A binder to this site on bacterial glutamate–tRNA ligase must cover nonpolar side chains that lie interspersed with charged ones, and it pays for every polar group it takes out of water without supplying a partner. The candidate here is a helical minibinder of 64 residues. All structures and binding outcomes below are computed, and none comes from an assay.

Target sequence: MEKIKMSKVRTRFAPSPTGRMHVGNLRTALYAYLIAKHEGGDFILRIEDTDQERFMEGALDIIYRTLEKTGLIHDEGPDKDGGYGPYVQSERNASGVYLKYAKQLVEQGDAYYCFCDKARLDSLKTSVSEDGTDIVVYDKHCLGLSKEEVEANLAAGKPWVIRLNVPNEGTTTFHDEIYGDITVPNAELDDMILIKSDGFPTYNFANVIDDHLMGNHTRCPRK

Starting binder: SEEEEERLRALLDGSAFFSLRERIRRVARRIRRGGSEARKRELRRLRRQFASFIVLARAILRAQ

This is the structural model for those sequences.
């Protein structure tokens, strides 16, 4: 009863069905499994198939067989619904959840539609980061489109993506427990794609959304 | 607000952030032991990726 009132630990193993499983994948699964069992929580299997061009036939069966043979029994997954389904990201995408979030970000100015073709993207200029590294970031060409221009392009059926609108100025700082504060200029951060031209989310976007919605954490609550 | 800070921490504690944070730690440790220029470039790239995740997380929280 008391565990039901507290935030439950929910860890996940989230393999992509794009290749063979190797010892590194199993090590990750083992850690997530042991954390969940130690804390009396749930171990979730989530299939991350958002890169449809890299999908491999039979890779899902390999994942299931490997987890079964190693005893890493999941509590929730594509075959064991725990109320957070679907557990396959292509199926979650079909429900519209990722596009819904991306459109909300567009409405609030944190994302935008981009209609740039490959030729334009390949022509983007290299810049130099503060640490001397050559980088290429999207120049925000499509951020300048009016709402009417965007609507016209969508109605015309032009291929599109949705990009994160990273602020042009300022920095993003995060605290690392070992190295202290790490500060990165925002100008060095690319306006990453959230929704790809095939209508699927990118790896980063899908995972942040799904970890949030499914309560997937790999850390125990601190005391 | 305190509630907003807790929501950000919860999102940043997600498995994707944890995995990237751990990879950053591993690469940084290898650099201390005699890292190559390639590993130093990888560390800088990973830190930019982590910063991009934070920008995304903040945007998602504003959507809610």
């Amino acid at each position: 009863m008391e565990k039901i009132k507290m935030s439950k630990v929910r860890t996940r193993f989230a393999p992509s069905p794009t290749g063979r499983m190797h010892v590194g994948n199993l090590r990750t699964a083992l850690y997530a499994y042991l954390i969940a069992k130690h804390e009396g929580g749930d171990f979730i299997l989530r299939i991350e198939d958002t890169d449809q061009e890299r999908f491999m036939e039979g890779a899902l069966d390999i994942i299931y067989r490997t987890l079964e043979k190693t005893g890493l029994i999941h509590d929730e997954g594509p075959d064991k619904d725990g109320g957070y389904g679907p557990y396959v990201q292509s199926e979650r995408n079909a429900s519209g959840v990722y596009l819904k979030y991306a459109k909300q970000l567009v409405e609030q100015g944190d994302a935008y539609y981009c209609f740039c073709d490959k030729a334009r993207l390949d022509s983007l200029k290299t810049s130099v980061s503060e640490d001397g590294t050559d980088i290429v970031v999207y120049d925000k060409h499509c951020l300048g489109l009016s709402k009417e221009e965007v609507e016209a392009n969508l109605a015309a059926g032009k291929p599109w993506v949705i990009r994160l609108n990273v602020p042009n100025e300022g920095t993003t700082t995060f605290h690392d427990e070992i190295y202290g504060d790490i500060t990165v200029p925002n100008a060095e951060l690319d306006d990453m794609i959230l929704i790809k031209s095939d209508g699927f989310p990118t790896y980063n976007f899908a995972n942040v959304i799904d970890d949030h919605l499914m309560g997937n954490h790999t850390r125990c609550p601190r005391k | 607000s305190e509630e907003e800070e807790e929501r950000l921490r919860a999102l940043l504690d997600g498995s994707a952030f944890f995995s990237l944070r751990e990879r950053i730690r591993r690469v940084a440790r290898r650099i201390r032991r005699g890292g190559s220029e390639a590993r130093k470039r990888e560390l800088r790239r990973l830190r930019r990726q982590f910063a991009s995740f934070i920008v995304l997380a903040r945007a998602i929280l504003r959507a809610q």

Residues numbered above 100 belong to the target, and lower numbers to the binder unless marked otherwise. Each design is compared with the working design, the best so far. Mutations come in groups, so individual causes can only be inferred.

D13Q+R32Q+R47H is computed to be favorable. In helix 3, H47 keeps the arginine's packing on F174 and I182 and adds a hydrogen bond to D176, a plausible fit for a polar ring at a nonpolar edge. Q13 trades a salt bridge with R219 for a backbone hydrogen bond to T218, and Q32 settles against I178. All three mutations enter the working design.

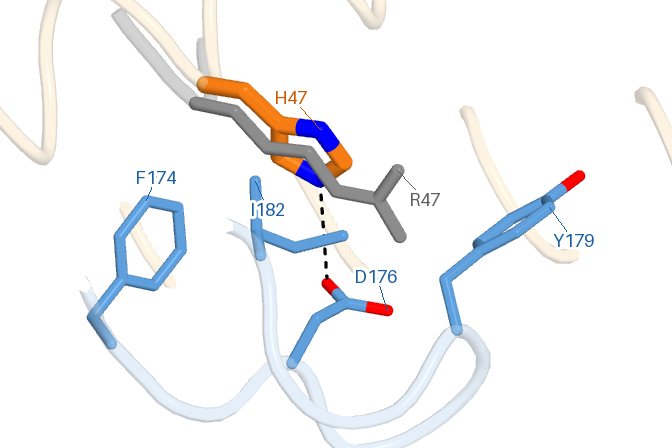
R47H beside target F174, D176, Y179 and I182, with the old side chain gray, the new one orange and target residues blue. Each close-up shows one of several predicted models, with close polar atoms joined by dashes; the text counts only contacts that most of the models share.

For L11F+R44K+A51E+I54N, the predicted effect is negative. I54 lies against T172 and F174, whereas asparagine finds no lasting contact. E51 brings a carboxylate to the same largely nonpolar patch, where shedding water is probably costly. K44 also lacks the arginine's salt bridge to D131.

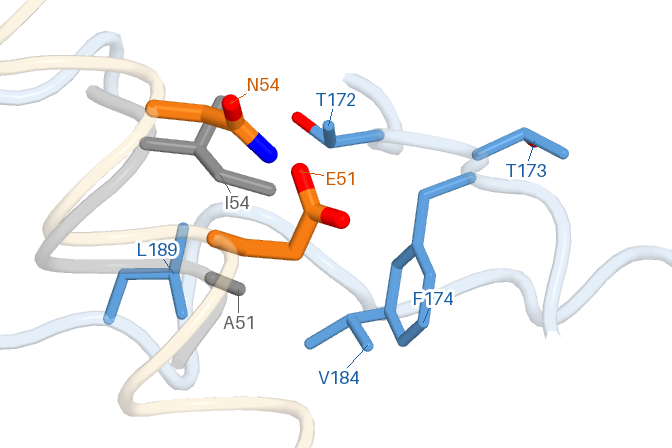
A51E and I54N with target T172, F174, V184 and L189.

S15T+R21S+A51K+R62E is expected to reduce affinity sharply. K51 loses the alanine's contacts with T172 and V184, suggesting that a long charged chain of either sign fits poorly. E62 replaces a salt bridge to D110 with like charges close together, and T15 lacks the serine's hydrogen bond to target R12.

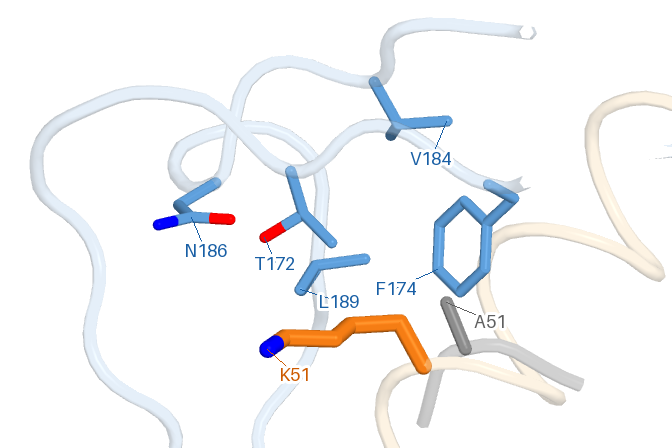
A51K with target T172, F174, V184 and L189.

Q13V+R48H+I60L+A63L is computed to be unfavorable. I60 touches Y101, F205, V208 and I209, but leucine, branching farther from the backbone, holds only V208 of these and picks up L105. V13 loses the backbone bond to T218. These losses may outweigh a hydrogen bond from H48 to E188 and the reach of L63 to L105.

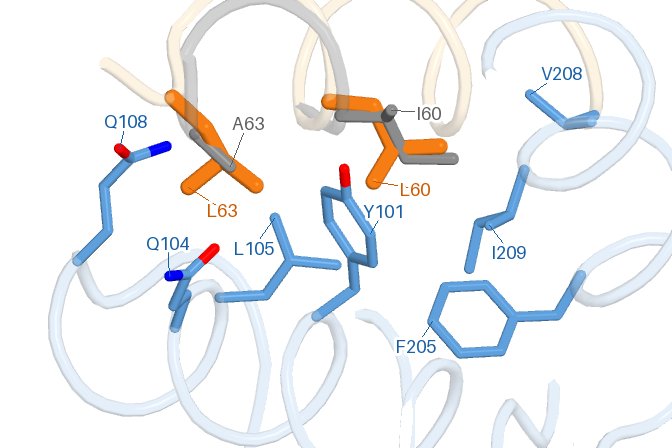
I60L and A63L with target Y101, L105, F205, V208 and I209.

A10W+S15G+R44Q leaves predicted affinity about the same and is not adopted. Glycine gives up the contacts with target R12 but preserves the backbone hydrogen bond to D211, which needs no side chain. Q44 replaces the D131 salt bridge with a neutral hydrogen bond, and W10 packs on H217, possibly offsetting the losses.

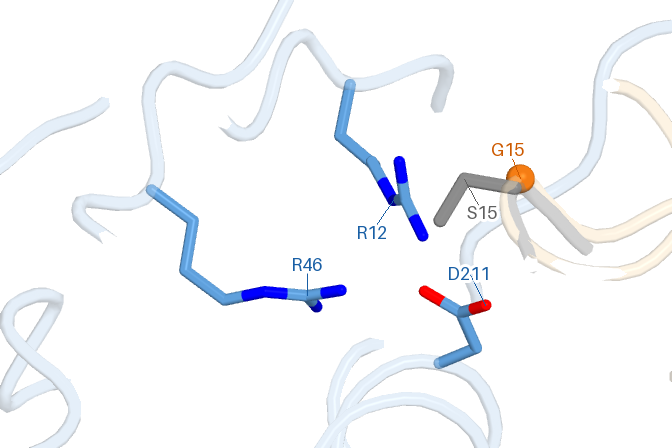
S15G with target R12 and D211.

The predicted effect of Q13Y+R25H+A28F+A63S is negative. Y13 rests on R219 but lacks the backbone bond to T218, and H25 exchanges a salt bridge with E177 for a hydrogen bond to D176. F28 adds bulk while touching the same I178 and Y179 as alanine. Polar S63 only grazes Y101 and Q104, where alanine packs.

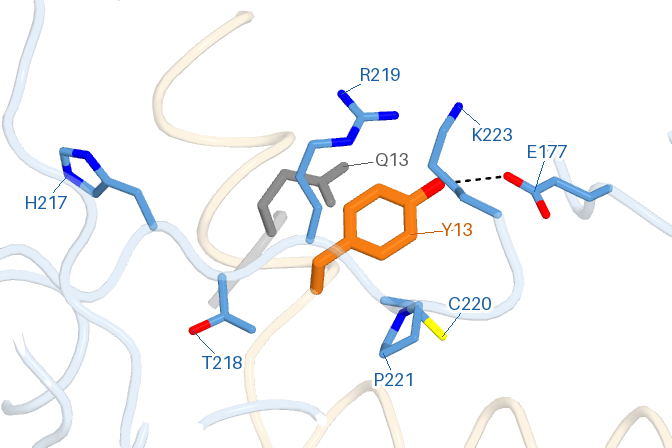
Q13Y with target H217, T218 and R219.

R48S+S52L+A57M+A63F is expected to reduce affinity. L52 gains M192, M57 gains V208, and F63, in the terminal loop, extends to L105 and Q108. However, short S48 abandons the arginine's packing on E188 and L189, while V55 leaves L164 and I60 leaves Y101 and F205. The added bulk may disturb the seating of helix 3.

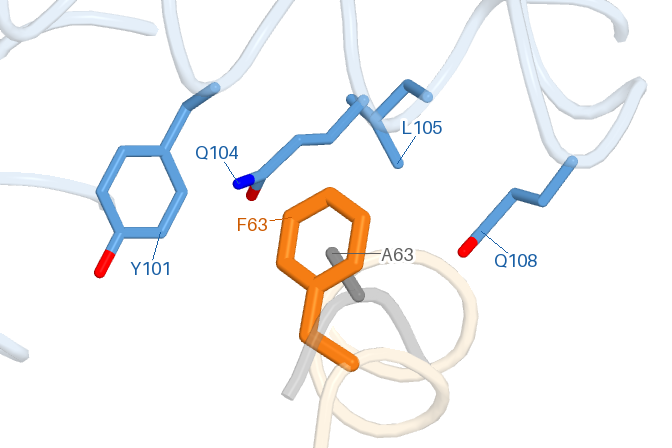
A63F with target Y101, Q104, L105 and Q108.

R9A+S15D+F50Y+V55I is computed to be neutral, so the working design stands. D15 forms a salt bridge with target R12 but also sits near acidic D211, and attraction and repulsion may cancel. Y50 keeps the packing on F174, I55 moves from L164 and V166 to P167, and position 9 has no stable contact either way.

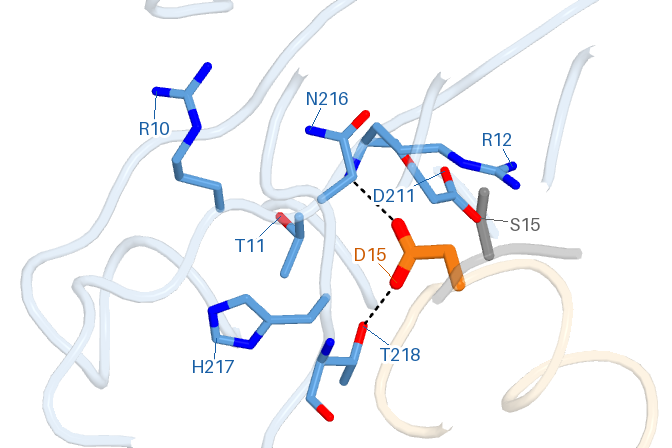
S15D with target R12, D211, H217 and T218.

With R21Q+I54V+A57S, the predicted effect is negative. V54, one carbon shorter than isoleucine, retains T172 but no longer reaches F174, suggesting that nonpolar character alone is insufficient here. Positions 21 and 57 scarcely engage the target before or after, although S15 loses its hydrogen bond to target R12.

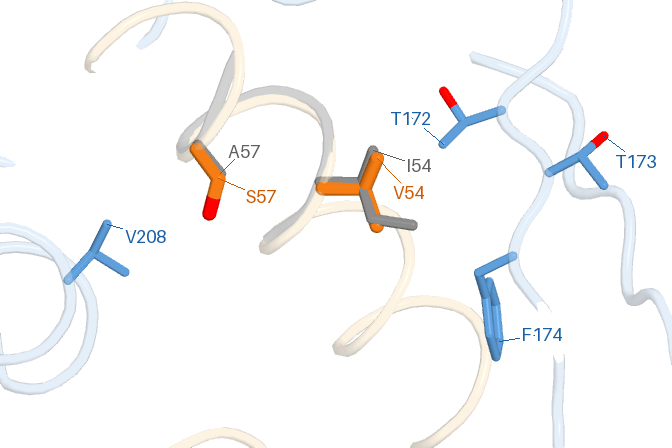
I54V and A57S with target T172, F174 and V208.

F50L+A51N+A63W is computed to be unfavorable. L50 still packs on F174, W63 touches the same residues as alanine, and N51 adds hydrogen bonds to the backbone of T172 and I182. These contacts do not explain the result. A28 and Q32 both leave I178, however, hinting that a larger residue at 51 displaces helix 2.

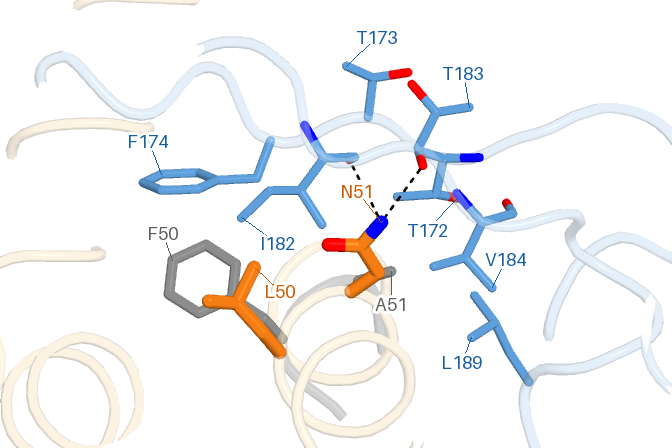
A51N and F50L with target T172, F174, I182, V184 and L189.

Q13H+I24K+A51L+L56V is expected to reduce affinity greatly. L51 extends to I182 and T183, while the shorter V56 gives up V208 and picks up M192. The whole binder shifts, breaking the backbone bond from S15 to D211 and its packing from positions 28 and 32 on I178. Enlarging one central side chain while shrinking another plausibly spoils the fit.

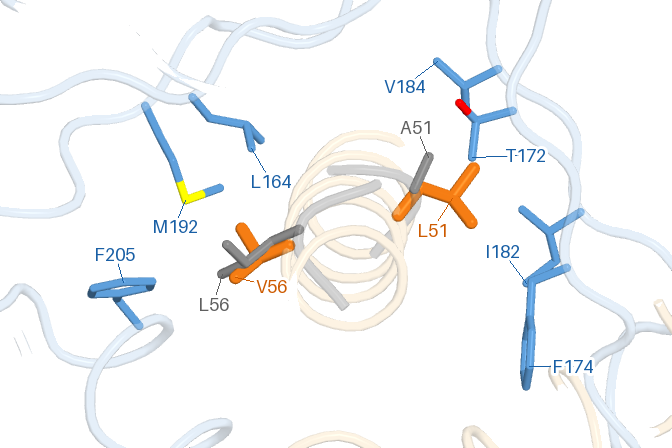
A51L and L56V with target L164, T172, I182, V184, M192 and F205.

S15T+H47R+I60V has a negative predicted effect. T15 keeps the serine's interactions this time. Restoring R47 adds packing on Y179 but removes the hydrogen bond to D176, and V60 trades F205 for H212. The reversal at 47 is consistent with a preference for histidine, though the smaller valine could equally be responsible.

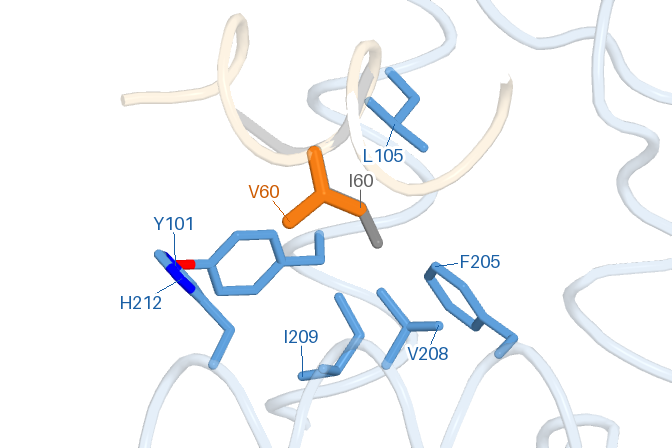
I60V with target Y101, F205, V208, I209 and H212.

R21K+R29Y+A51L is computed to be unfavorable. L51 touches more of the target than alanine does, yet A28 and Q32 again leave I178, and L43 leaves Y179. Y29 also loses the arginine's contact with I178. Acidic, basic, polar and nonpolar replacements at 51 have all accompanied setbacks, which points to size as the shared problem.

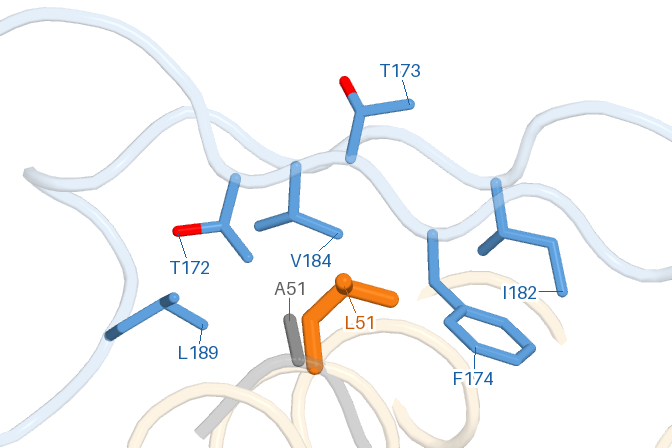
A51L with target T172, T173, I182, V184 and L189.

G14Q+I24H+R44Y is expected to reduce affinity. Q14 packs on D211, but neighboring S15 loses its backbone bond to that residue, perhaps because the loop before helix 2 needs glycine's flexibility. Y44 stays against D131 without the salt bridge or the hydrogen bond to T133. H24 does gain a hydrogen bond to D176.

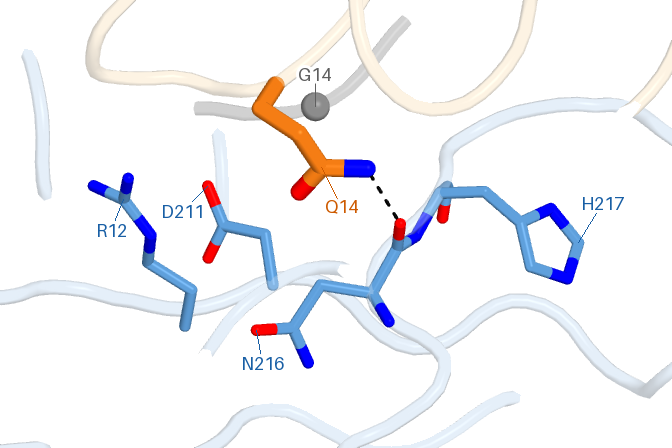
G14Q with target R12, D211, N216 and H217.

For I24Y+Q49N+F50L+S52I, the predicted effect is negligible, and the mutations are set aside. Y24 packs on D176, Y179 and I182, and I52 on L189 and M192, while A28 and Q32 lose I178. The gains and losses may simply balance. L50 maintains contact with F174, so an aromatic ring appears optional there, and position 49 stays off the target.

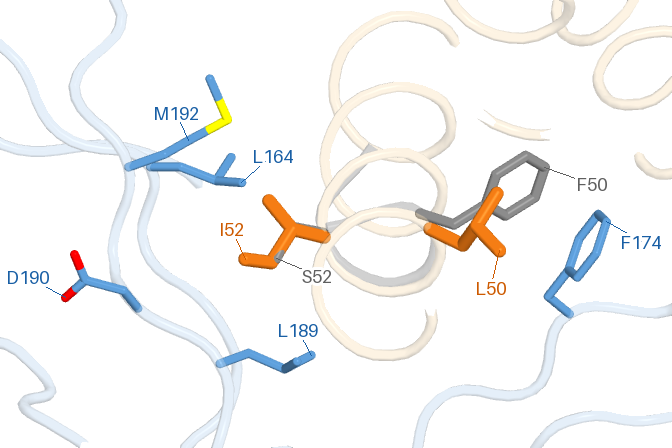
S52I and F50L with target F174, L189 and M192.

F18Q+S52Q+F53L+A63L is expected to enhance affinity. Where serine barely reaches the target, Q52 packs on M192 and hydrogen bonds to the backbone of D190, using both its carbon chain and its amide. L63 covers Y101, Q104, L105 and Q108, although I60 relinquishes Y101 and F205. L53 keeps the contact with N204, and Q18 replaces a phenylalanine with no steady partner. Since A63L also appears in an unfavorable design, its value may depend on its companions. All four mutations join the working design.

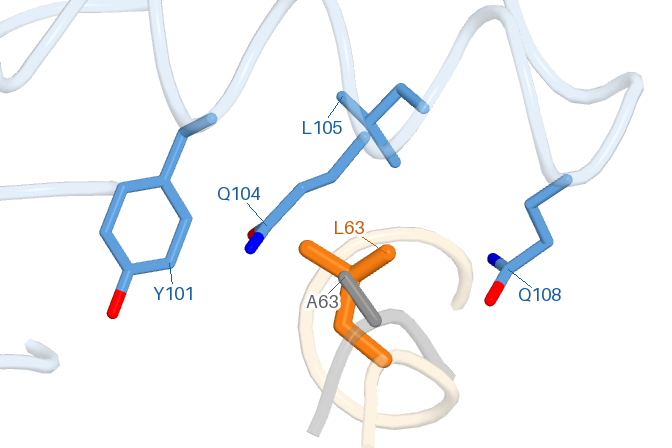
A63L with target Y101, Q104, L105 and Q108.

Q13E+I54Y+A57E+I60M is computed to be unfavorable. M60 turns toward Y101 and L105, leaving V208, I209 and H212, while E57 places a charge against nonpolar V208. E13 loses the backbone bond to T218, and the bulkier Y54 finds no partner beyond those of isoleucine.

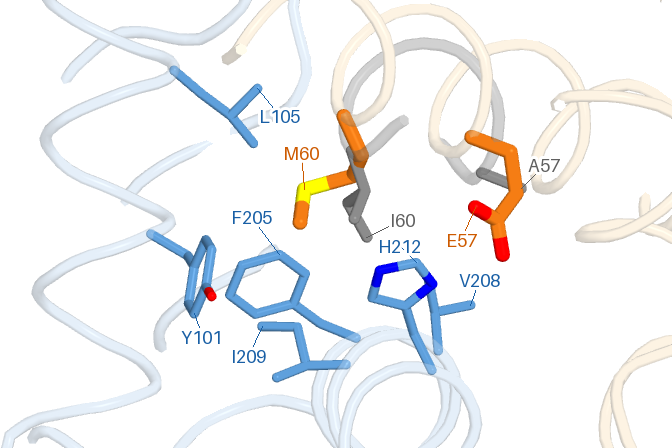
I60M and A57E with target Y101, L105, V208, I209 and H212.

The best design overall therefore carries D13Q+F18Q+R32Q+R47H+S52Q+F53L+A63L. Its predicted binding is far better than that of the starting binder, and its interface is modelled with confidence.

Final binder: SEEEEERLRALLQGSAFQSLRERIRRVARRIQRGGSEARKRELRRLHRQFAQLIVLARAILRLQ

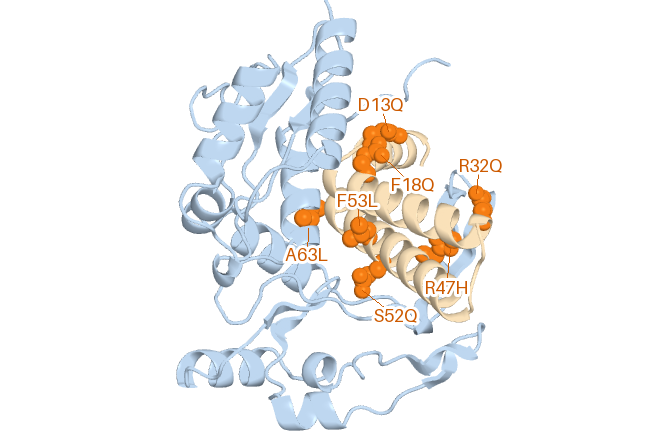
The final complex, with the target pale blue, the binder pale orange and side chains that differ from the start as orange spheres.

The predictions favor an interface carried mainly by a closely fitted helix 3. It calls for small A51 against T172, V184 and L189, isoleucine at 54 against F174, and nonpolar V55, L56 and I60 along the surface from L164 to I209. Position 50 appears to accept leucine or an aromatic ring. At the margins, the best design uses H47 beside F174 and I182, Q52 at the D190 backbone, and L63 over Y101 and L105.

Around this core, the predictions favor keeping G14 and the backbone hydrogen bonds from positions 13, 15 and 16 to T218 and D211, along with arginines at 25, 44 and 62 opposite E177, D131 and D110. They argue against enlarging position 51, replacing I54 or I60, and placing an acid beside D110. Added contacts appear to count for little when they cost the binder its existing fit.